# Mutating a helical minibinder against a DUF4268 protein

The starting design is a 64-residue minibinder that lays two helices against a DUF4268 domain-containing protein from Bacteroidota. All structures and binding effects described here come from computation, not measurement.

Target, possibly one domain of the protein: MEFWTRFKDKLALTRKINSLQTPRPQYWYDISLGKSYFTLSNICNTEQNTVGIRVYVGNKIAPVVFPYLENRKEEIEDLIGLPLQWDPNPDNRDKIILLAHSTDFDDKILVDEALNWLVDYTIKFREVFSRIIREMRITNIE

Starting binder: SPGESGLSEAERKARRDKELEQLVKMMVALQKAYKSADGETKKKIKAKLEVANKRLQELLDEDQ

Structure prediction before any mutation:
Amino acid sequence: MEFWTRFKDKLALTRKINSLQTPRPQYWYDISLGKSYFTLSNICNTEQNTVGIRVYVGNKIAPVVFPYLENRKEEIEDLIGLPLQWDPNPDNRDKIILLAHSTDFDDKILVDEALNWLVDYTIKFREVFSRIIREMRITNIE
Amino acid sequence: SPGESGLSEAERKARRDKELEQLVKMMVALQKAYKSADGETKKKIKAKLEVANKRLQELLDEDQ
């Protein structure tokens, strides 16, 4: 897929992420967060003209991990610089934290803007969430 | 454990996933009990959560 090839090339040029997948013709592109059951997913939805970034928390750990992340919601959103969507699909046992961005895939200027937006926020999400997950201590309850 | 050396990768993953699920259920129960506990019991529960948290991190790292 041309979109993910352009995304990977732009992301590689930043020199912020050392290991990048080979692009595939699919609606997502995953970046490691360094722990099992966590995934940073980049999403391309041409039908709804949106791109997005989500942190995916697997259902087996979500009962303790997702409340931990929610307890730090204000800190996380301050570091990202924007409010995020927390658990937008409440029926799913796997939990996500999502940031979405509108674009127009028929407009080359807006597609390039969407790619640059994805690159910037992929780096920011990876930096913030990798640290938060690495320092995770499930002993603080509110 | 000796039993794990004789298991396939899929069987070892299934055992780790089961331990993870059981650990998480215990941690949720401890967190709930913490809220209504007295100070001495809170101290004991917090110590158990510290041990559980260490094991949680180990299980999350085993698949790396």

On the binder's first helix, D17 and L20 meet target Y37, K60 and I61, while V24 and V28 cover target P63. The second helix follows the target's C-terminal loop, where binder E50 forms a salt bridge with R137 and binder N53 hydrogen-bonds to the I138 backbone. Further along, binder Q57, L60 and D61 surround target K35.

Each mutant is made from, and compared with, the best binder so far, called the parent sequence.

## Q31->E, Q57->Y and L60->V

This mutant is predicted to bind worse. V60 keeps its backbone hydrogen bond with target S36 but no longer reaches I61. Y57 gives up the hydrogen bond to target K35, and E31 shifts from target I141 to I138. The shorter valine may cover too little surface.

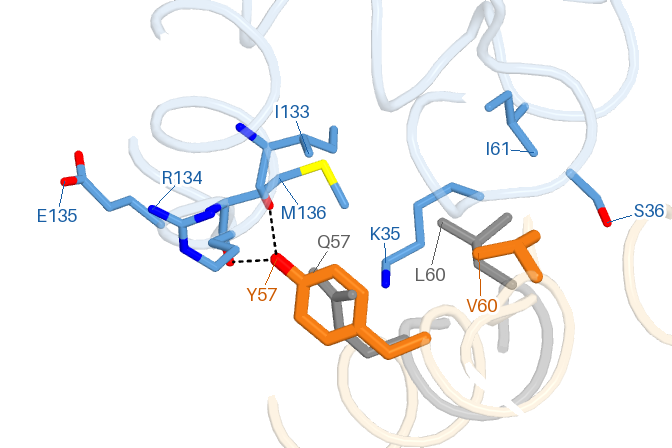
L60->V and Q57->Y near target K35, S36, I61 and M136, with old side chains gray, new ones orange and target residues blue. The close-ups each come from a single predicted structure, whose polar contacts are dashed; a bond that most other predictions lack is treated as absent in the text.

## D17->L, L20->Y and D63->E

The modelled interaction gets much weaker, and no reliable binding pose emerges. Leucine cannot reproduce D17's hydrogen bond to target Y37, and tyrosine may crowd the spot L20 fills against target Y37 and I61.

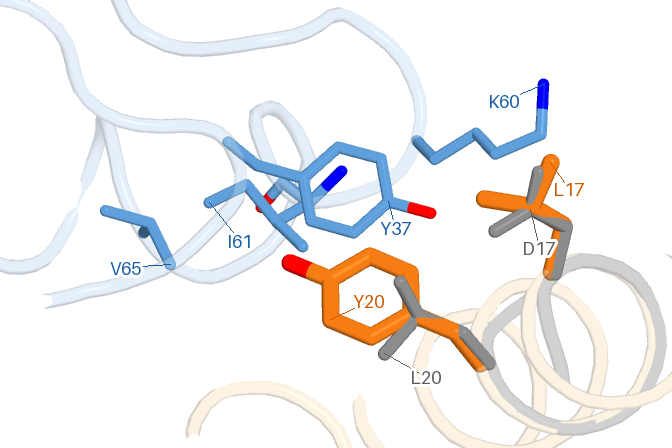
L20->Y and D17->L overlaid on the parent's pose, beside target Y37, K60 and I61.

## G3->N and N53->T

The pair is computed to be favorable and enters the parent sequence. Position 3 makes no lasting contact, while T53, like the asparagine, touches target R137 and hydrogen-bonds to the I138 backbone. Binder Q57 gains hydrogen bonds to the backbone of target I133 and R134, so threonine may help by subtly reseating the helix.

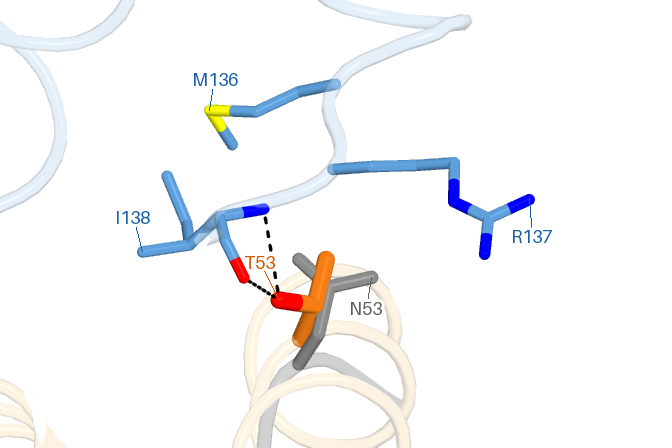
N53->T beside target M136, R137 and I138.

## K35->R and L56->P

These mutations are predicted to destabilize the complex severely, leaving no dependable pose. Binder K35 has no steady partner, and L56 only grazes the hydrophobic patch around target V64. Proline lacks the backbone NH a helix needs, so a distorted second helix is the likely cause.

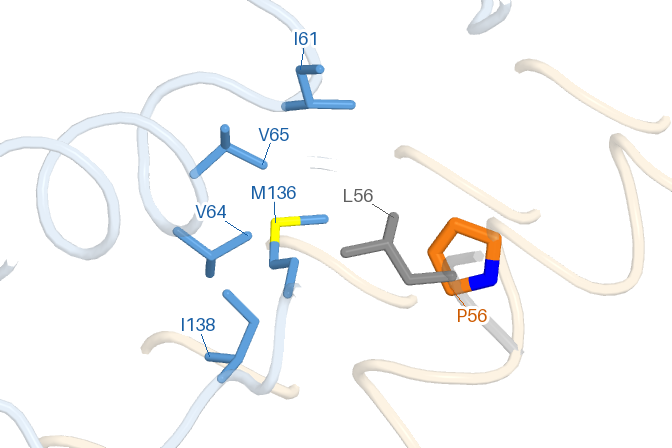
L56->P superimposed on the parent's pose, near target I61, V64, V65, M136 and I138.

## K46->E, E50->D and L60->M

Together these are expected to enhance affinity, and all are carried forward. D50 forms a salt bridge with target R137, which E50 no longer holds in the parent. M60 retains leucine's contacts with target K35 and I61 and extends to I133, plausibly thanks to its longer, flexible side chain. Position 46 stays clear of the target.

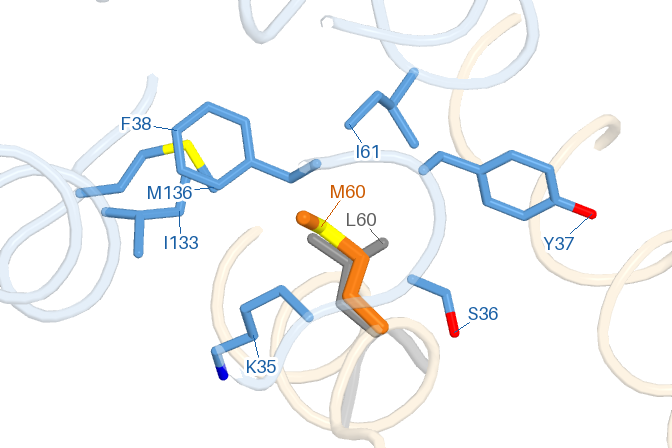
L60->M among target K35, S36, F38, I61 and I133.

## D17->Q, Q31->E and M60->L

The modelled interaction gets weaker. Restoring leucine drops the contact with target I133, and Q17 loses the hydrogen bond to target Y37. The parent's Q31 hydrogen-bonds to the backbone of target T139 and E31 does not, perhaps because glutamate has no side-chain donor.

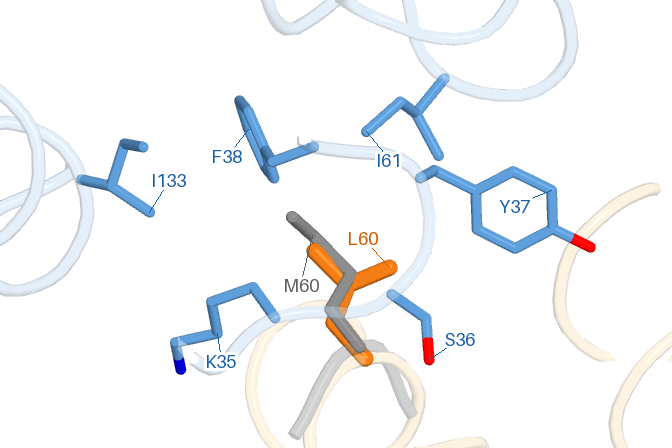
M60->L near target K35, S36, I61 and I133.

## D17->L, V28->F and Q31->W

A large drop in affinity is predicted. F28 touches target P63 just as valine does, and W31 reaches target P67 and I138. However, the hydrogen bonds from binder positions 17, 31 and 53 disappear, suggesting that added hydrophobic bulk does not repay them.

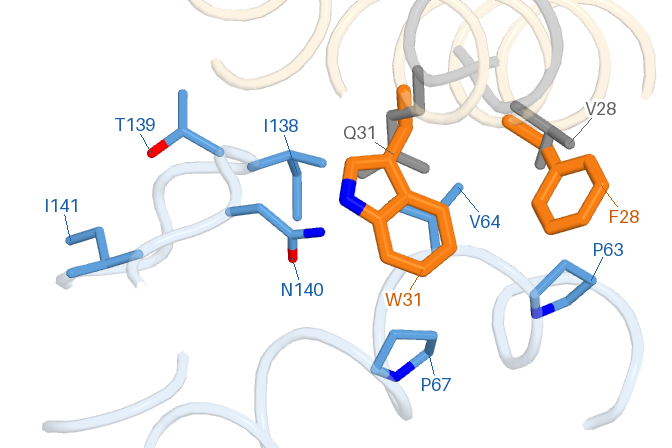
Q31->W and V28->F facing target P63, P67, I138 and T139.

## T53->D and Q57->Y

This pair is computed to be strongly unfavorable. D53 still bonds to the backbone of target I138 but puts a charge beside that hydrophobic residue. Y57 rests on target K35 and R134, without glutamine's hydrogen bonds to K35 and the I133 backbone. Either change could be costly.

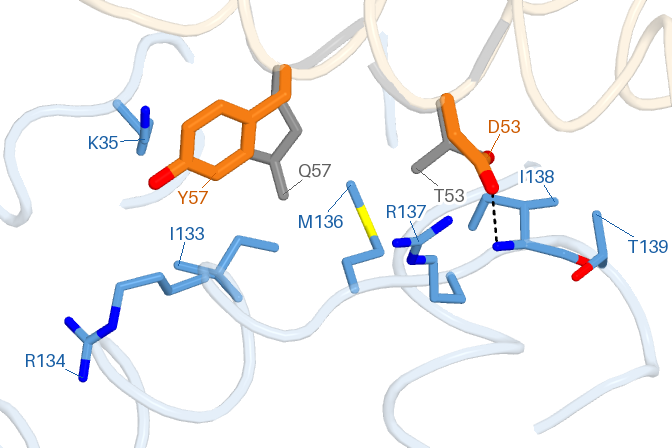
T53->D and Q57->Y beside target K35, I133, R134 and I138.

## E9->P, L20->V and A52->G

The mutant is predicted to bind better and becomes the parent sequence. Positions 9 and 52 lie outside the interface. V20 keeps target Y37 and K60 but releases I61, while binder R16 gains hydrogen bonds to target S36 and Y37, and M60 moves from target I61 and I133 to F38. The smaller valine may let this end settle closer, though no mutant tests it alone.

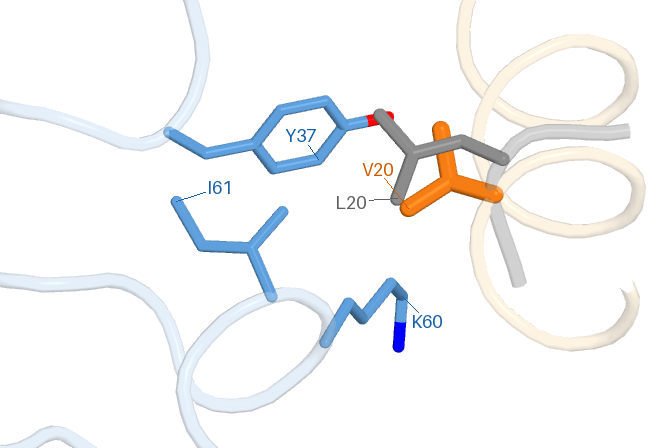
L20->V against target Y37, K60 and I61.

## R16->K, D17->N and Q57->R

Predicted affinity is essentially unchanged, so the parent stays. K16 still hydrogen-bonds to target S36, though not Y37, and N17 preserves aspartate's contacts. R57 trades target K35 and I133 for a hydrogen bond to the M136 backbone. These sites seem to tolerate polar replacements that keep bonding.

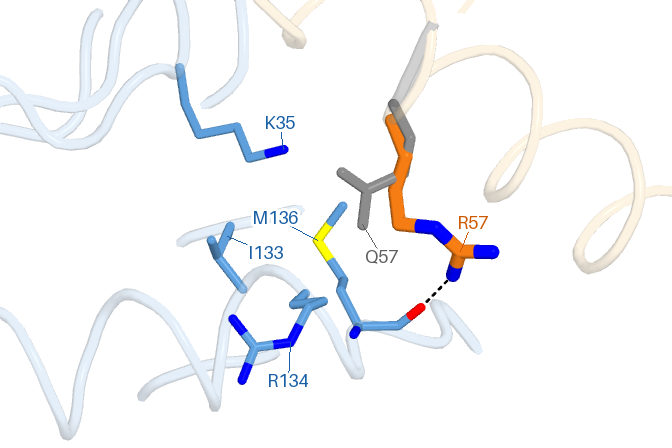
Q57->R near target K35, I133, R134 and M136.

## D17->W and E21->Q

The combination is expected to reduce affinity. W17 lies against target Y37 and K60 without a hydrogen bond, and neutral Q21 loses glutamate's salt bridge with K60. Binder R16 also lets go of target S36 and Y37, so a thinner polar network probably accounts for the result.

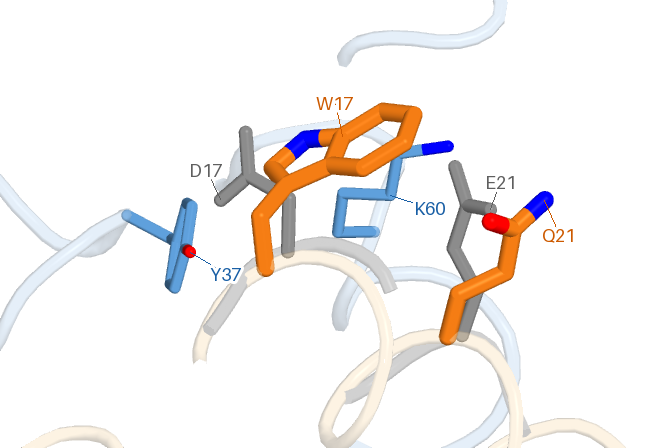
D17->W and E21->Q beside target Y37 and K60.

## R16->N, V28->T and Q57->N

This mutant is predicted to destabilize the complex. Asparagine appears too short at both sites, losing R16's hydrogen bonds to target S36 and Y37 and Q57's to target K35 and I133. The more polar T28 only brushes target P63, which valine covers.

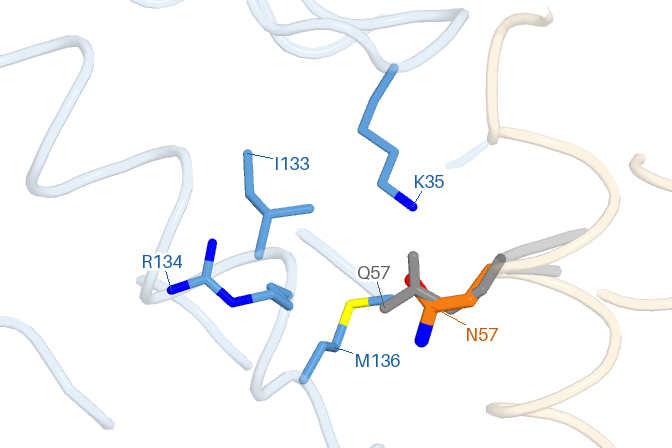
Q57->N near target K35, I133 and M136.

## D17->H, L49->K and L56->M

Binding is predicted to be far worse. K49 leaves target T139 for I138 and a hydrogen bond to N140, while M56 remains peripheral. H17 keeps the bond to target Y37 but loses K60, and binder R16's hydrogen bonds vanish. Keeping the bond at position 17 is apparently insufficient when its surroundings shift.

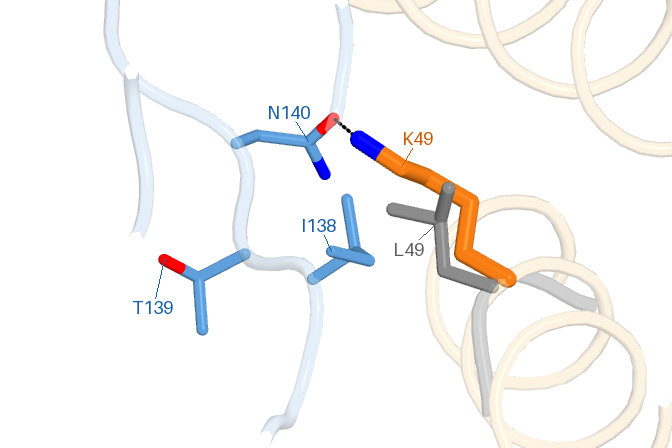
L49->K beside target I138, T139 and N140.

## Q31->F and D50->S

These changes are computed to be unfavorable. F31 adds contacts with target V64 and I138 but cannot bond to the T139 backbone, and S50 forfeits the salt bridge with target R137. Binder T53 also detaches from I138, suggesting a looser hold on the C-terminal loop.

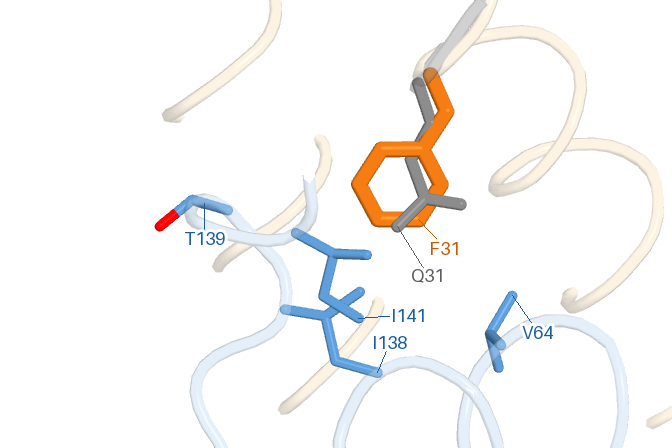
Q31->F among target V64, I138, T139 and I141.

## R16->W and Q64->Y

With these aromatics, the modelled interaction weakens. W16 merely leans on target S36, where arginine hydrogen-bonds to S36 and Y37. Q64 touches target G34 and K35 and bonds to S36, whereas Y64 finds no stable partner. This loop seems to prefer flexible polar side chains.

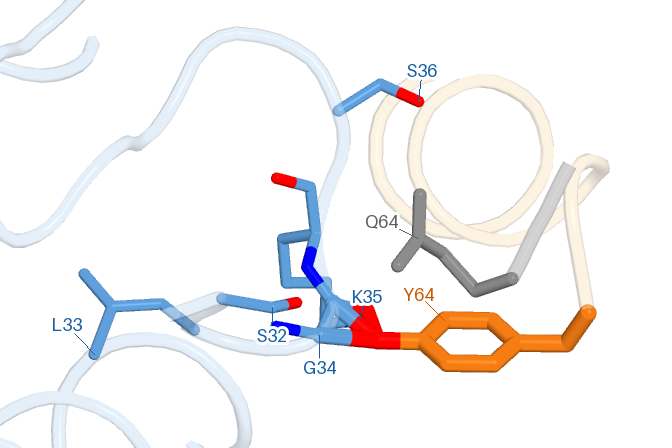
Q64->Y near target G34, K35 and S36.

## K35->R, L49->I and L56->I

The mutant is expected to reduce affinity. Binder positions 35 and 56 stay at the fringe, while I49 moves from target T139 to I138 and I141. Binder R16 and T53 lose their hydrogen bonds, possibly because β-branched isoleucines alter how the helices sit.

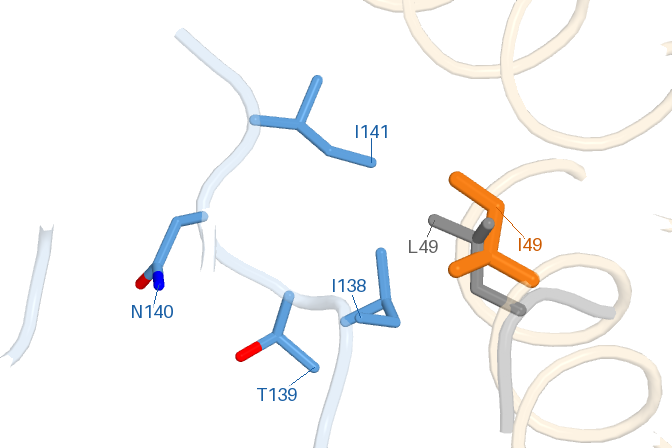
L49->I beside target I138, T139 and I141.

## R16->N, Y34->S and L49->N

The predicted complex is greatly destabilized. N16 again falls short of bonding to target S36 and Y37. S34 loses tyrosine's contact with target N140, and N49 loses leucine's with T139. Smaller side chains probably loosen both ends of the interface at once.

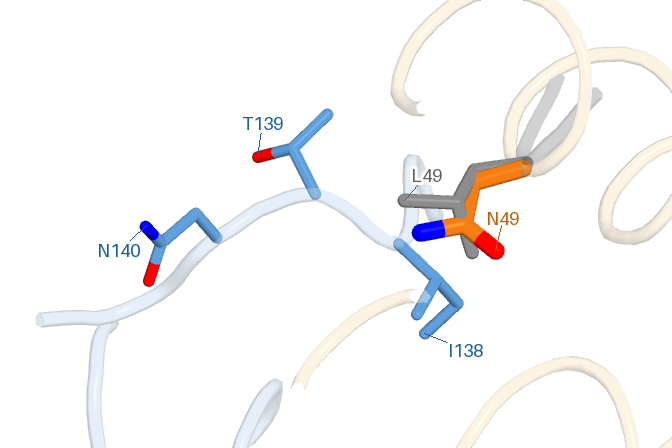
L49->N near target I138, T139 and N140.

## D17->L, V20->A and T53->H

This set is computed to be highly unfavorable, and its pose cannot be placed with confidence. Leucine removes the group that bonds to target Y37, alanine may underfill the space beside it, and histidine may be too bulky against target R137 and I138.

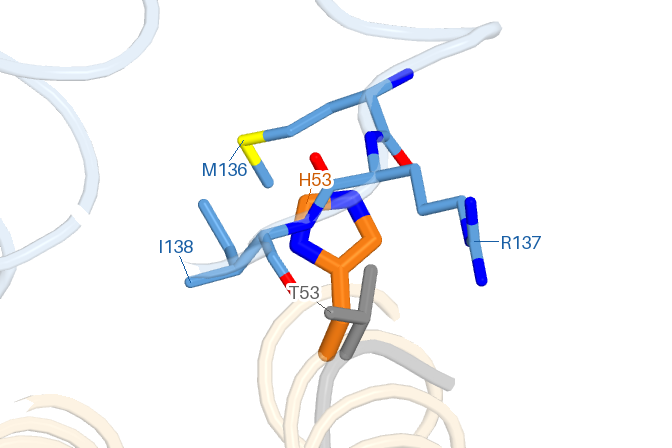
T53->H overlaid on the parent's pose, beside target M136, R137 and I138.

## V20->Y, Y34->M and L49->I

Much weaker binding is predicted. Y20 adds target I61 to valine's contacts, but binder R16 and D17 lose their hydrogen bonds, as if the ring pushes them away. M34 fails to hold target N140, and I49 again shifts from target T139 to I138.

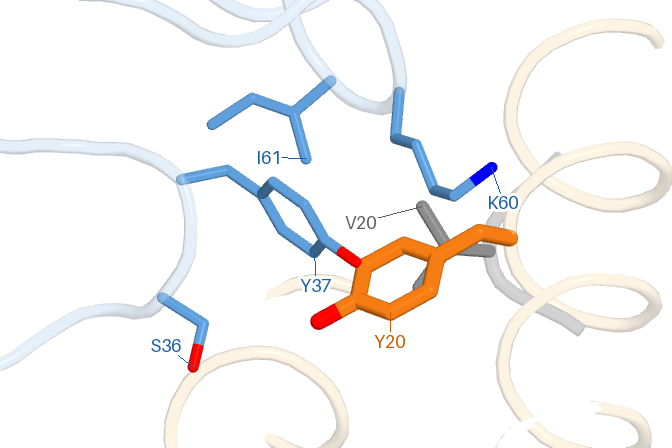
V20->Y against target S36, Y37, K60 and I61.

## The resulting binder

The best design carries G3->N, E9->P, L20->V, K46->E, E50->D, A52->G, N53->T and L60->M. It is predicted to bind far better than the start, with a confidently modelled interface. Because the mutations arrive in groups, their individual contributions remain unresolved.

Final sequence: SPNESGLSPAERKARRDKEVEQLVKMMVALQKAYKSADGETKKKIEAKLDVGTKRLQELMDEDQ

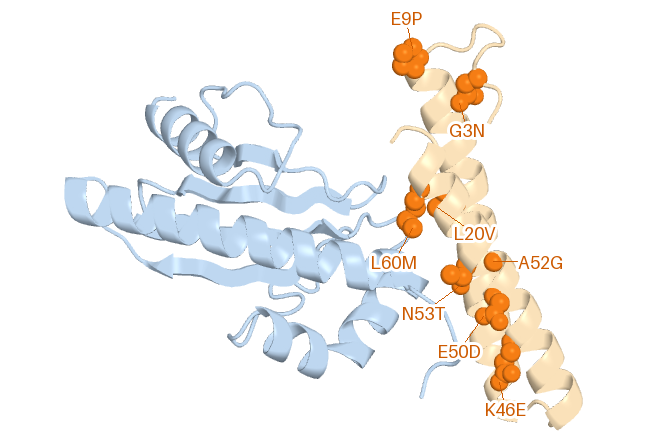
The final complex, with the target pale blue, the binder pale orange and side chains that differ from the start as orange spheres.

## What this target wants from a binder

Around target S36, Y37 and K60, the predictions favor a polar network: a long basic residue at binder position 16, aspartate or asparagine at 17, glutamate at 21 and glutamine at 64. Compact valines at binder positions 20, 24 and 28 cover the surface from target Y37 to P63 and V64.

Along the target's C-terminal loop, they favor binder Q31 and T53 for backbone hydrogen bonds, Y34 and L49 for packing, and D50 to pair with target R137. Near target K35, they favor a long hydrogen-bond donor at binder position 57, methionine at 60 and aspartate at 61.

The predictions disfavor combinations that replace hydrogen-bonding residues with aromatic or aliphatic ones, put tyrosine at binder position 20, shorten 16 or 57, replace L49, or put proline in the second helix. Extra hydrophobic contact does not appear to make up for a disrupted polar network.